The target was a GIY-YIG domain-containing protein from a Candidatus Berkelbacteria bacterium: MHWVYVLLGKEQRLYFGQTNNLRKRLLDHNEGKSVATKPYRPWKIVYLEGYASRLDALDREKKLKQFGQSYARLKKRIGHCLQDG

The starting binder was a 125-residue nanobody: QVQLVESGGGVVQTGDSLMLSCTVSGHTSGISIMGWFRQTPRKQREFVAAILTSDDLEIYGNSVKGRFTVSRDNAKNMVYLRMNSLKPEDTAVYFCAVNNGRGRAIILNNGADYWGQGTQVTVSS

The two are predicted to dock like this:
Amino acid sequence: MHWVYVLLGKEQRLYFGQTNNLRKRLLDHNEGKSVATKPYRPWKIVYLEGYASRLDALDREKKLKQFGQSYARLKKRIGHCLQDG
Amino acid sequence: QVQLVESGGGVVQTGDSLMLSCTVSGHTSGISIMGWFRQTPRKQREFVAAILTSDDLEIYGNSVKGRFTVSRDNAKNMVYLRMNSLKPEDTAVYFCAVNNGRGRAIILNNGADYWGQGTQVTVSS
Repeated sequence: MHWVYVLLGKEQRLYFGQTNNLRKRLLDHNEGKSVATKPYRPWKIVYLEGYASRLDALDREKKLKQFGQSYARLKKRIGHCLQDG
Repeated sequence: QVQLVESGGGVVQTGDSLMLSCTVSGHTSGISIMGWFRQTPRKQREFVAAILTSDDLEIYGNSVKGRFTVSRDNAKNMVYLRMNSLKPEDTAVYFCAVNNGRGRAIILNNGADYWGQGTQVTVSS
């Protein structure tokens, strides 16, 4: 089983990933083994999809990550303009 | 092709504990997630807890974290929800649900493949 997952961390941060070992991957994130996720621990799973095909899981992860990054980036940009104005 | 039957619901007092059980029968070999949802009459069905059949990883909703425990007995094809420190806000119909490894996550979007009929839990103040 290949899991596409979304984690929620501190400050409403989201992290998107794919793994075939969800328990170990979640433990690694919460033990601070990734620079990207270390500052916003603890993390919890808030979204999960299972796929039999690794390629389908990778494709789905890519689509979810693109959507999340685009929305978050736009929200930040608008926030800076409002603060400066 | 999969049947789910919940039991163990009832009326309890604030602060009590209760354990729900779900018997899973039929074609169970492909089940990848077992879990619990709850619903009140005026709200969408809320995710409570889930357990992965591969390694027993437990996942909890925010409102129940630290108070509820999900577990399973593979030999009996059962999944359990132990509910501690119950509050009136926990009053709901509780549903057992499973995914067969092709479905969507049962977290956030109610994407379970099979659902039970539900069992009522009522917490008096």

The site comprised the target's strand residues W3 and K44 to Y51, flanked by helices bearing L22, R23 and R60. From the binder's CDR2, L57 lay against target L22 and R23, D55 formed a salt bridge with R23, and I59 met I45. From CDR3, I107 and L108 rested on the strand around target V46.

Residues are numbered sequentially along each chain, not by an antibody scheme. Nothing was measured experimentally; all structures and effects on binding are computed predictions. Each mutant was compared with the parent sequence, the best design up to that point, and its swaps were kept only where stated.

## Mutant 1

Introducing L57V, G101P and L108P decreased the binder's predicted affinity. No reliable pose emerged. Valine probably reached less far toward target L22 and R23, while proline at 108 may have spoiled the fit against V46 and Y47. Binder G101 had only grazed the target.

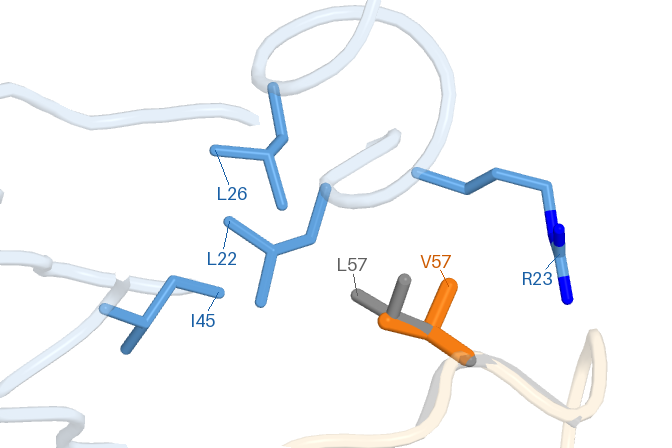
L57V near target L22 and R23, with the mutant laid onto the parent's pose, the old side chain gray, the new one orange and target residues blue. These views use one predicted model apiece and draw its polar contacts as dashes; the text counts only contacts that most of the models share.

## Mutant 2

Compared with the parent sequence, the binder carrying L57V and I59N showed a large loss of predicted affinity. It could not be placed with confidence. Shortening one hydrophobic side chain and making the other polar plausibly left target L22 and I45 poorly covered.

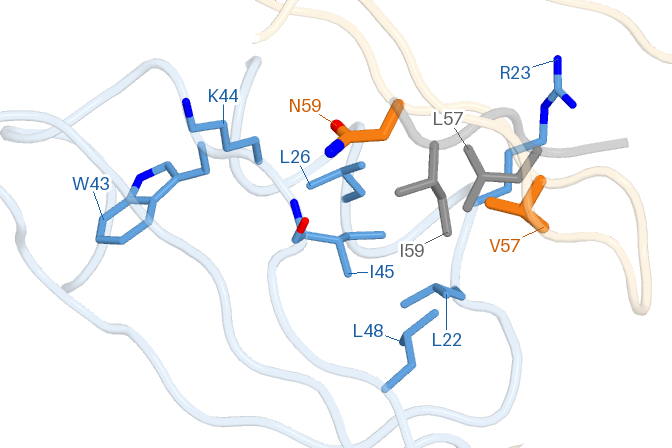
L57V and I59N near target L22, R23 and I45.

## Mutant 3

For this binder, S54D, L57F and G101P were predicted to help binding. In a shifted pose, F57 presented a broader hydrophobic face to target L22 and R23, D54 brushed M1 and W3, and P101 had no steady partner. Binder R104, I106 and L108 gained contacts with target Y51, E49 and I45, respectively. No single swap could be credited, and all three entered the parent sequence.

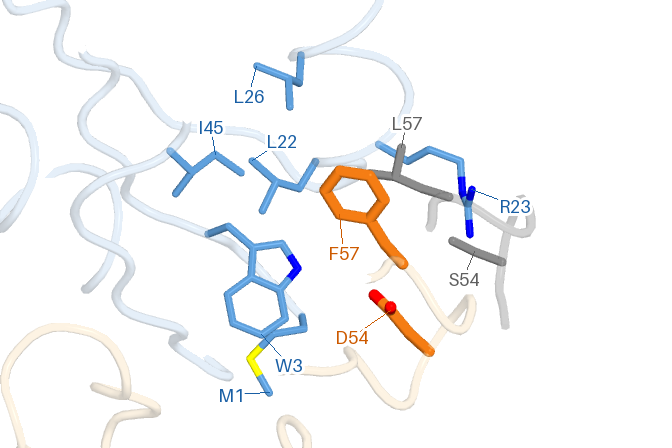
L57F and S54D near target M1, W3, L22 and R23.

## Mutant 4

With D56W and F57K, the binder was expected to bind far less tightly. Its pose was uncertain, but lysine would put a positive charge beside target R23 and remove the ring covering L22. Tryptophan added bulk where binder D56 had made only slight contact.

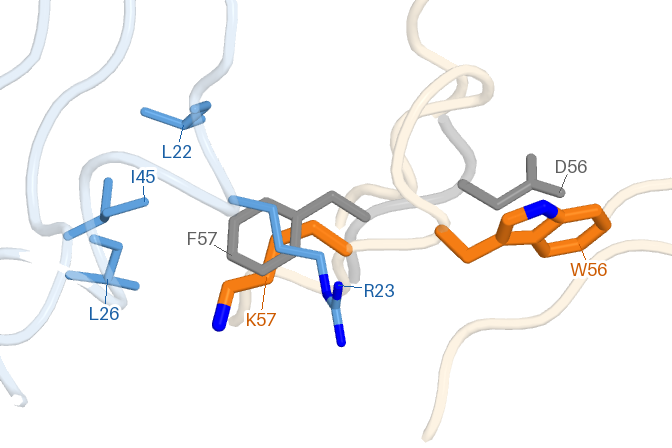
F57K and D56W near target L22 and R23.

## Mutant 5

R102G and N110G probably left the binder holding the target about as tightly. Neither position made steady contact before or after. Some interactions elsewhere disappeared, including the salt bridge from binder D55 to target R23, without evident cost.

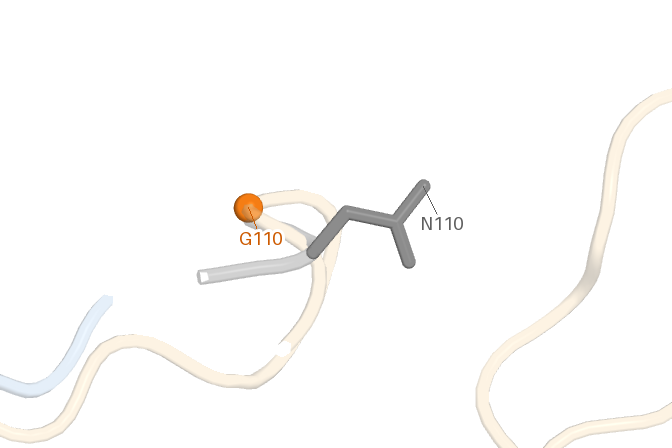
N110G, with no target residue close enough to be drawn.

## Mutant 6

Introducing F57L and N109L lowered the modelled affinity. L57 still met target L22 and R23, though with a smaller side chain. L109 could not keep the asparagine's hydrogen bond to target Y47 and lay against C81 instead. Binder R104 also left target Y51, and the D55 salt bridge opened.

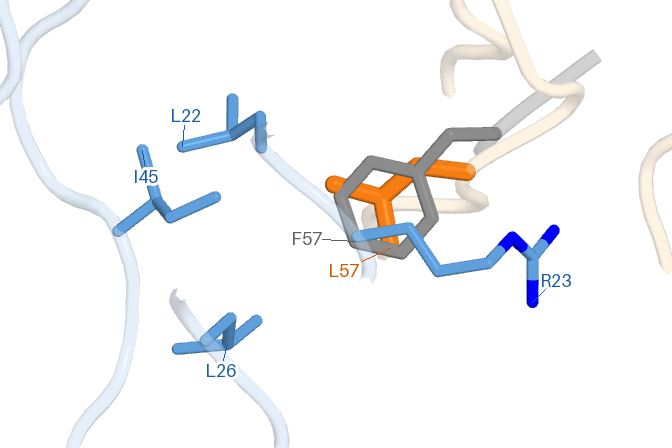
F57L near target L22 and R23.

## Mutant 7

Relative to the parent sequence, the binder carrying F57G and R104W showed a steep fall in computed affinity. No dependable pose was found. Glycine removed the side chain covering target L22 and R23, and tryptophan replaced an arginine that had hydrogen-bonded to Y51; either could have been responsible.

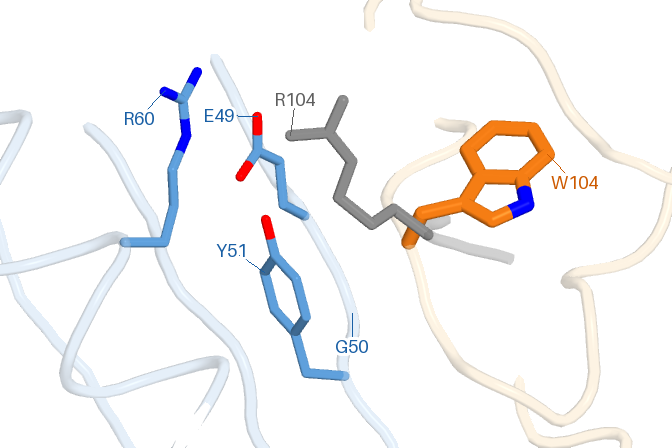
R104W near target E49, Y51 and R60.

## Mutant 8

For this binder, F57Y, A105H and L108Q were predicted to hinder binding. Y57 kept the phenylalanine's partners, while H105 gave up the alanine's contact with target W3. L108 had spanned target I45 to L48, but Q108 met only V46, suggesting that a polar amide suited this hydrophobic stretch poorly.

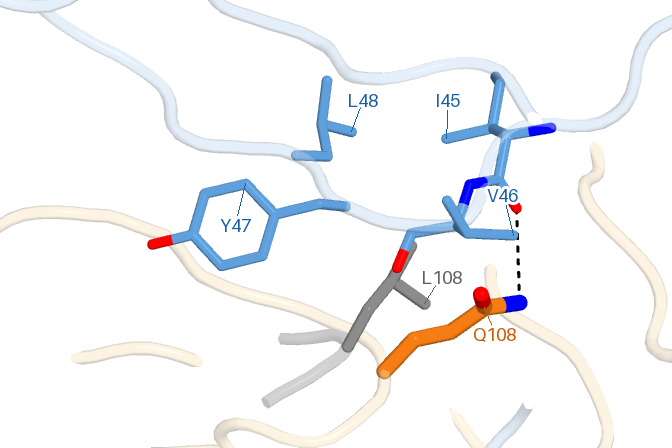
L108Q beside target I45, V46, Y47 and L48.

## Mutant 9

With I33R, D55T and I106V, the binder was expected to bind much more weakly. The complex could not be modelled confidently. Arginine would bring charge near the hydrophobic target residues W3 and L48, threonine could not form a salt bridge with R23, and valine offered less surface to E49.

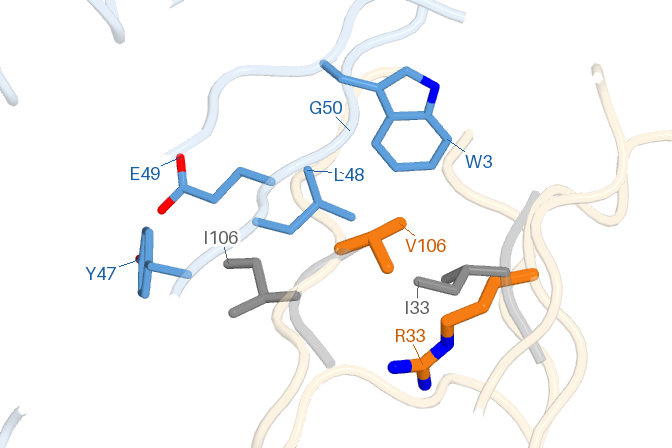
I106V and I33R near target W3, L48 and E49.

## Mutant 10

D56F and L108V probably left the binder holding the target far less tightly. F56, like the aspartate, only grazed target R23. V108 retained V46 but lost I45, Y47 and L48, suggesting that this position needed reach as well as hydrophobicity. Binder D55, R104 and I106 also lost interactions.

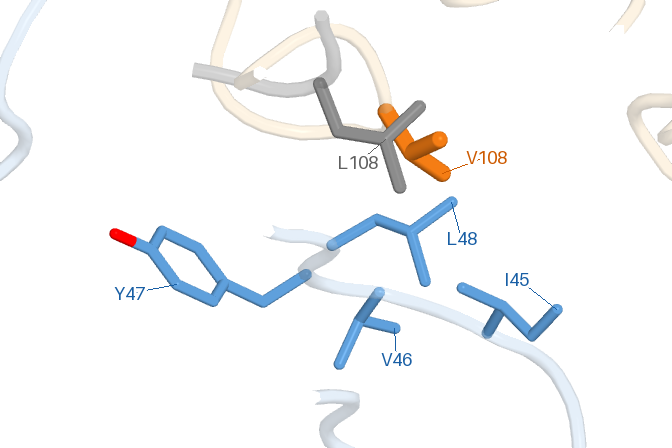
L108V beside target I45, V46, Y47 and L48.

## Mutant 11

Introducing I106F and N109F left predicted affinity essentially unchanged. Position 106 lost its contact with target E49 and merely brushed L48. F109 exchanged a hydrogen bond to target Y47 for wider hydrophobic contact across Y47, I78 and C81. Gains and losses may have cancelled.

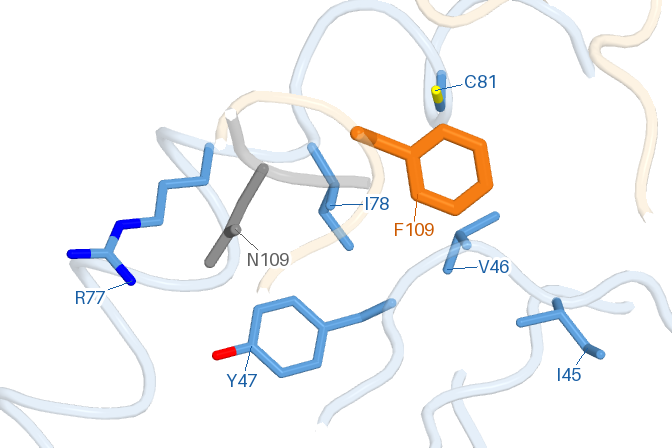
N109F near target Y47, I78 and C81.

## Mutant 12

Compared with the parent sequence, the binder carrying R102G and I106D showed a gain in predicted affinity. G102 formed a backbone hydrogen bond with target G50, where arginine had made no steady contact. D106 left target E49, lay against Y47 and hydrogen-bonded to the backbone of L48, which an isoleucine side chain cannot do. Binder D54 also settled onto target M1 and W3.

Because R102G had brought no gain in mutant 5, the aspartate or the pairing probably mattered. Both swaps entered the parent sequence.

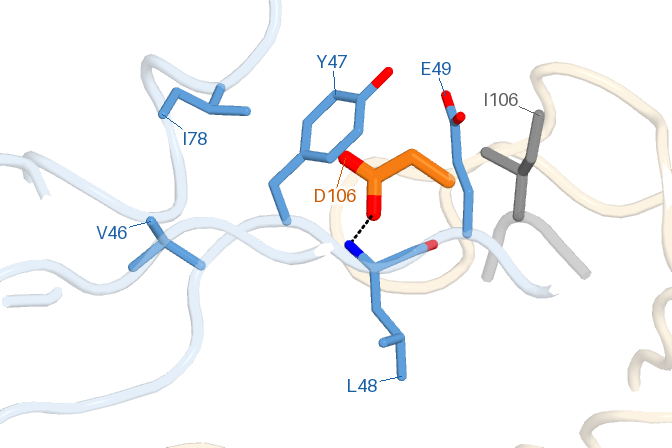
I106D near target Y47, L48 and E49.

## Mutant 13

For this binder, D56G, I107L and N109H were computed to hinder binding. The pose shifted, and L107 gained contact with target I45 and a backbone hydrogen bond with V46. However, G56 lost the hydrogen bond to target R23, H109 lost the asparagine's bond to the V46 backbone, and binder P101 came away from target M1 and Y51.

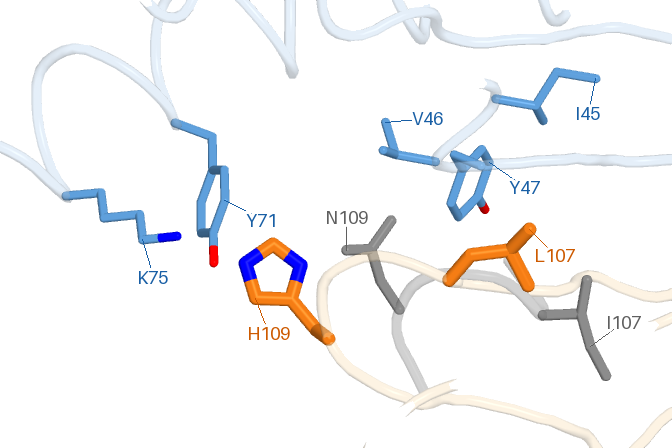
N109H and I107L near target I45, V46 and Y71, with the parent laid onto the new pose.

## Mutant 14

With D54F and P101D, the binder was expected to bind far less tightly. No trustworthy pose resulted. In the parent sequence, D54 hydrogen-bonded to target W3, and P101 nestled against M1, Y51 and A52. Phenylalanine lacks the aspartate's hydrogen-bonding group, and a carboxylate probably suited the proline's largely nonpolar surroundings poorly.

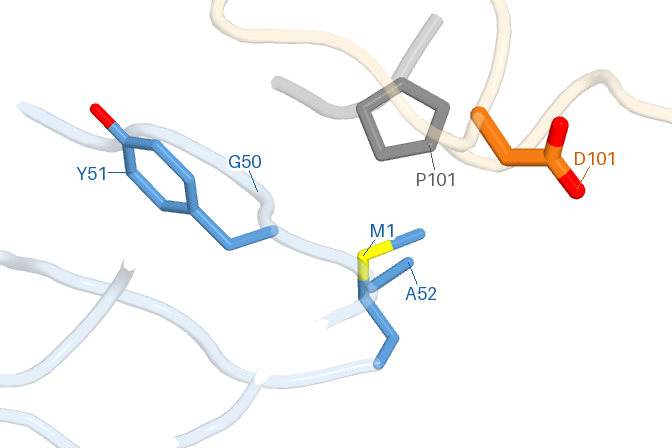
P101D near target M1, Y51 and A52.

## Mutant 15

D56G and N109H probably left the binder holding the target less tightly. As in mutant 13, the hydrogen bonds from these positions to target R23 and V46 vanished, along with the salt bridge from binder D55. That earlier setback therefore did not require I107L. Glycine may have loosened CDR2, and histidine may have fitted the strand less well than asparagine.

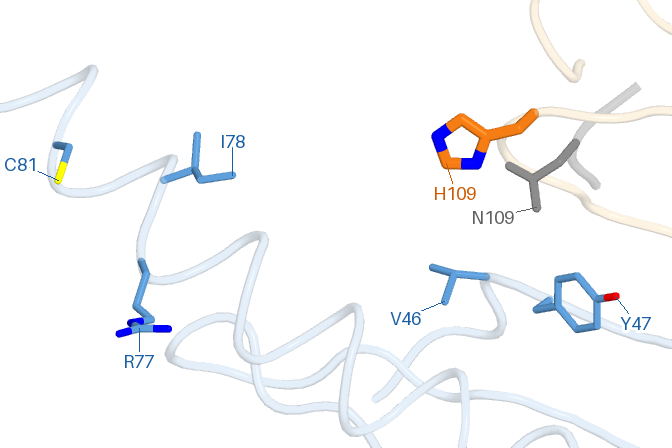
N109H near target V46, Y47 and I78.

## Mutant 16

Introducing I59A and R104E greatly decreased the predicted affinity. The pose was unresolved. Binder R104 had lain near the positive target residues R60 and K63, so charge alone would have favored glutamate. Losing the arginine's packing against R60, or the isoleucine's against I45, may have outweighed any such benefit.

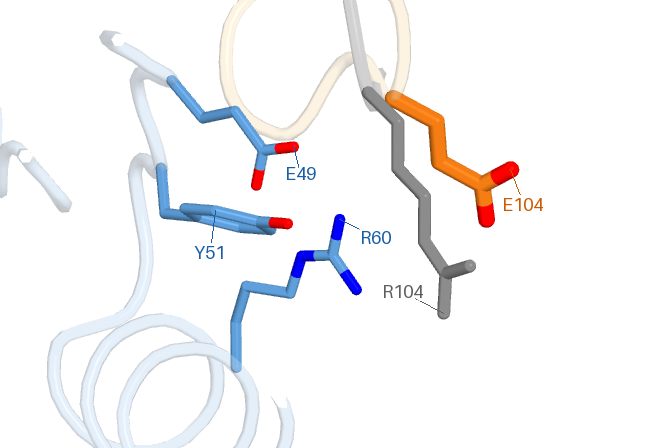
R104E near target E49, Y51 and R60.

## Mutant 17

Relative to the parent sequence, the binder carrying G102E and L108F showed a loss of modelled affinity. E102 lacked the glycine's backbone bond with target G50, and neighboring P101 lost its packing. F108 met only L48 of the target's I45 to L48 stretch, so a rigid ring seemed a poor substitute for leucine.

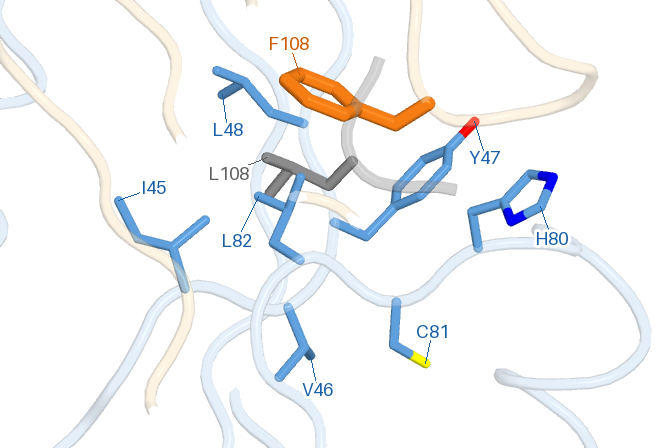
L108F beside target I45, V46, Y47 and L48.

## Mutant 18

For this binder, D54S and D106I were predicted to hinder binding. Both restored starting residues. S54 lost target M1 and W3, while I106 returned to E49 and gave up the hydrogen bond to L48. Binder P101 again lost its packing. At least one of the aspartates thus appeared to contribute.

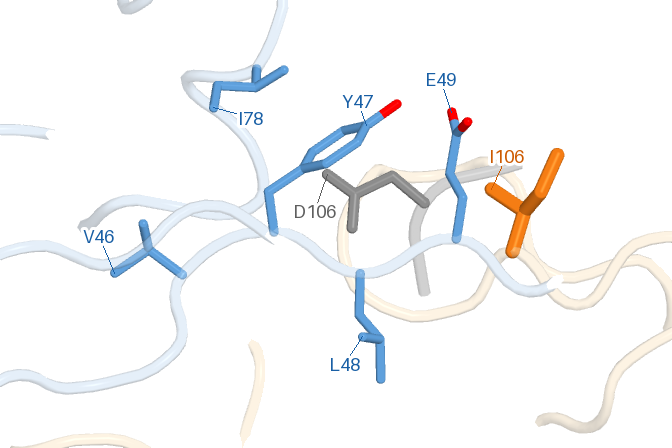
D106I near target Y47, L48 and E49.

## Mutant 19

With I33F and I107L, the binder was expected to bind more tightly. F33 stayed against target L48 but gave up W3. Whereas I107 had only skimmed target L48, L107 packed against it and formed a backbone hydrogen bond with it. Leucine branches farther from the main chain, which may have allowed a closer approach, although the two swaps were not separated. Both were kept.

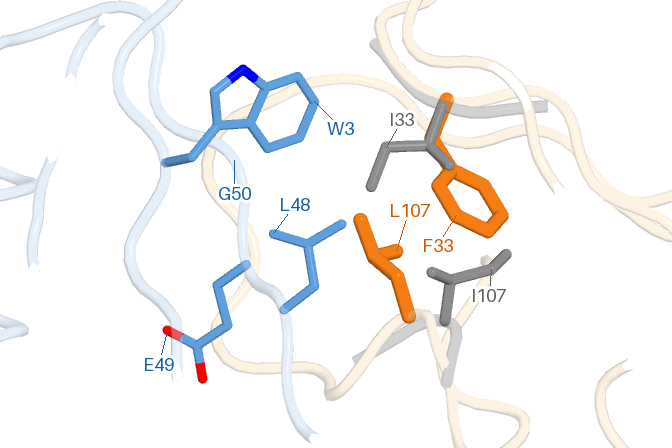
I107L and I33F near target W3 and L48.

## What the target wants

Mutant 19 was the best design overall and was predicted to bind far better than the start. It carried I33F, S54D, L57F, G101P, R102G, I106D and I107L, and its interface was modelled with moderate confidence.

Its sequence was: QVQLVESGGGVVQTGDSLMLSCTVSGHTSGISFMGWFRQTPRKQREFVAAILTDDDFEIYGNSVKGRFTVSRDNAKNMVYLRMNSLKPEDTAVYFCAVNNPGGRADLLNNGADYWGQGTQVTVSS

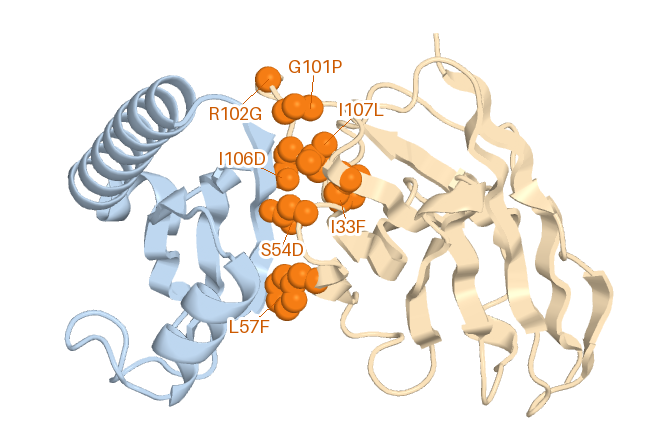
The whole final complex, with the target pale blue, the binder pale orange and side chains that differ from the start as orange spheres.

The predictions favored a CDR3 that followed the target from I45 to A52, combining hydrophobic packing with hydrogen bonds to the backbone. Binder P101, L107 and L108 supplied most of the packing, while G102, D106, L107 and N109 bonded to the main chain of target G50, L48 and V46. From CDR1, F33 added cover over target L48. In CDR2, the predictions favored phenylalanine at 57 against target L22 and R23, isoleucine at 59 against I45, and aspartates at 54 to 56 toward W3 and R23.

They disfavored small or positive residues at binder position 57, small or polar ones at 59, acidic ones at 101 and 102, and every replacement tried for L108 or the CDR2 aspartates. Since each mutant carried several swaps, these preferences remain inferences from combinations.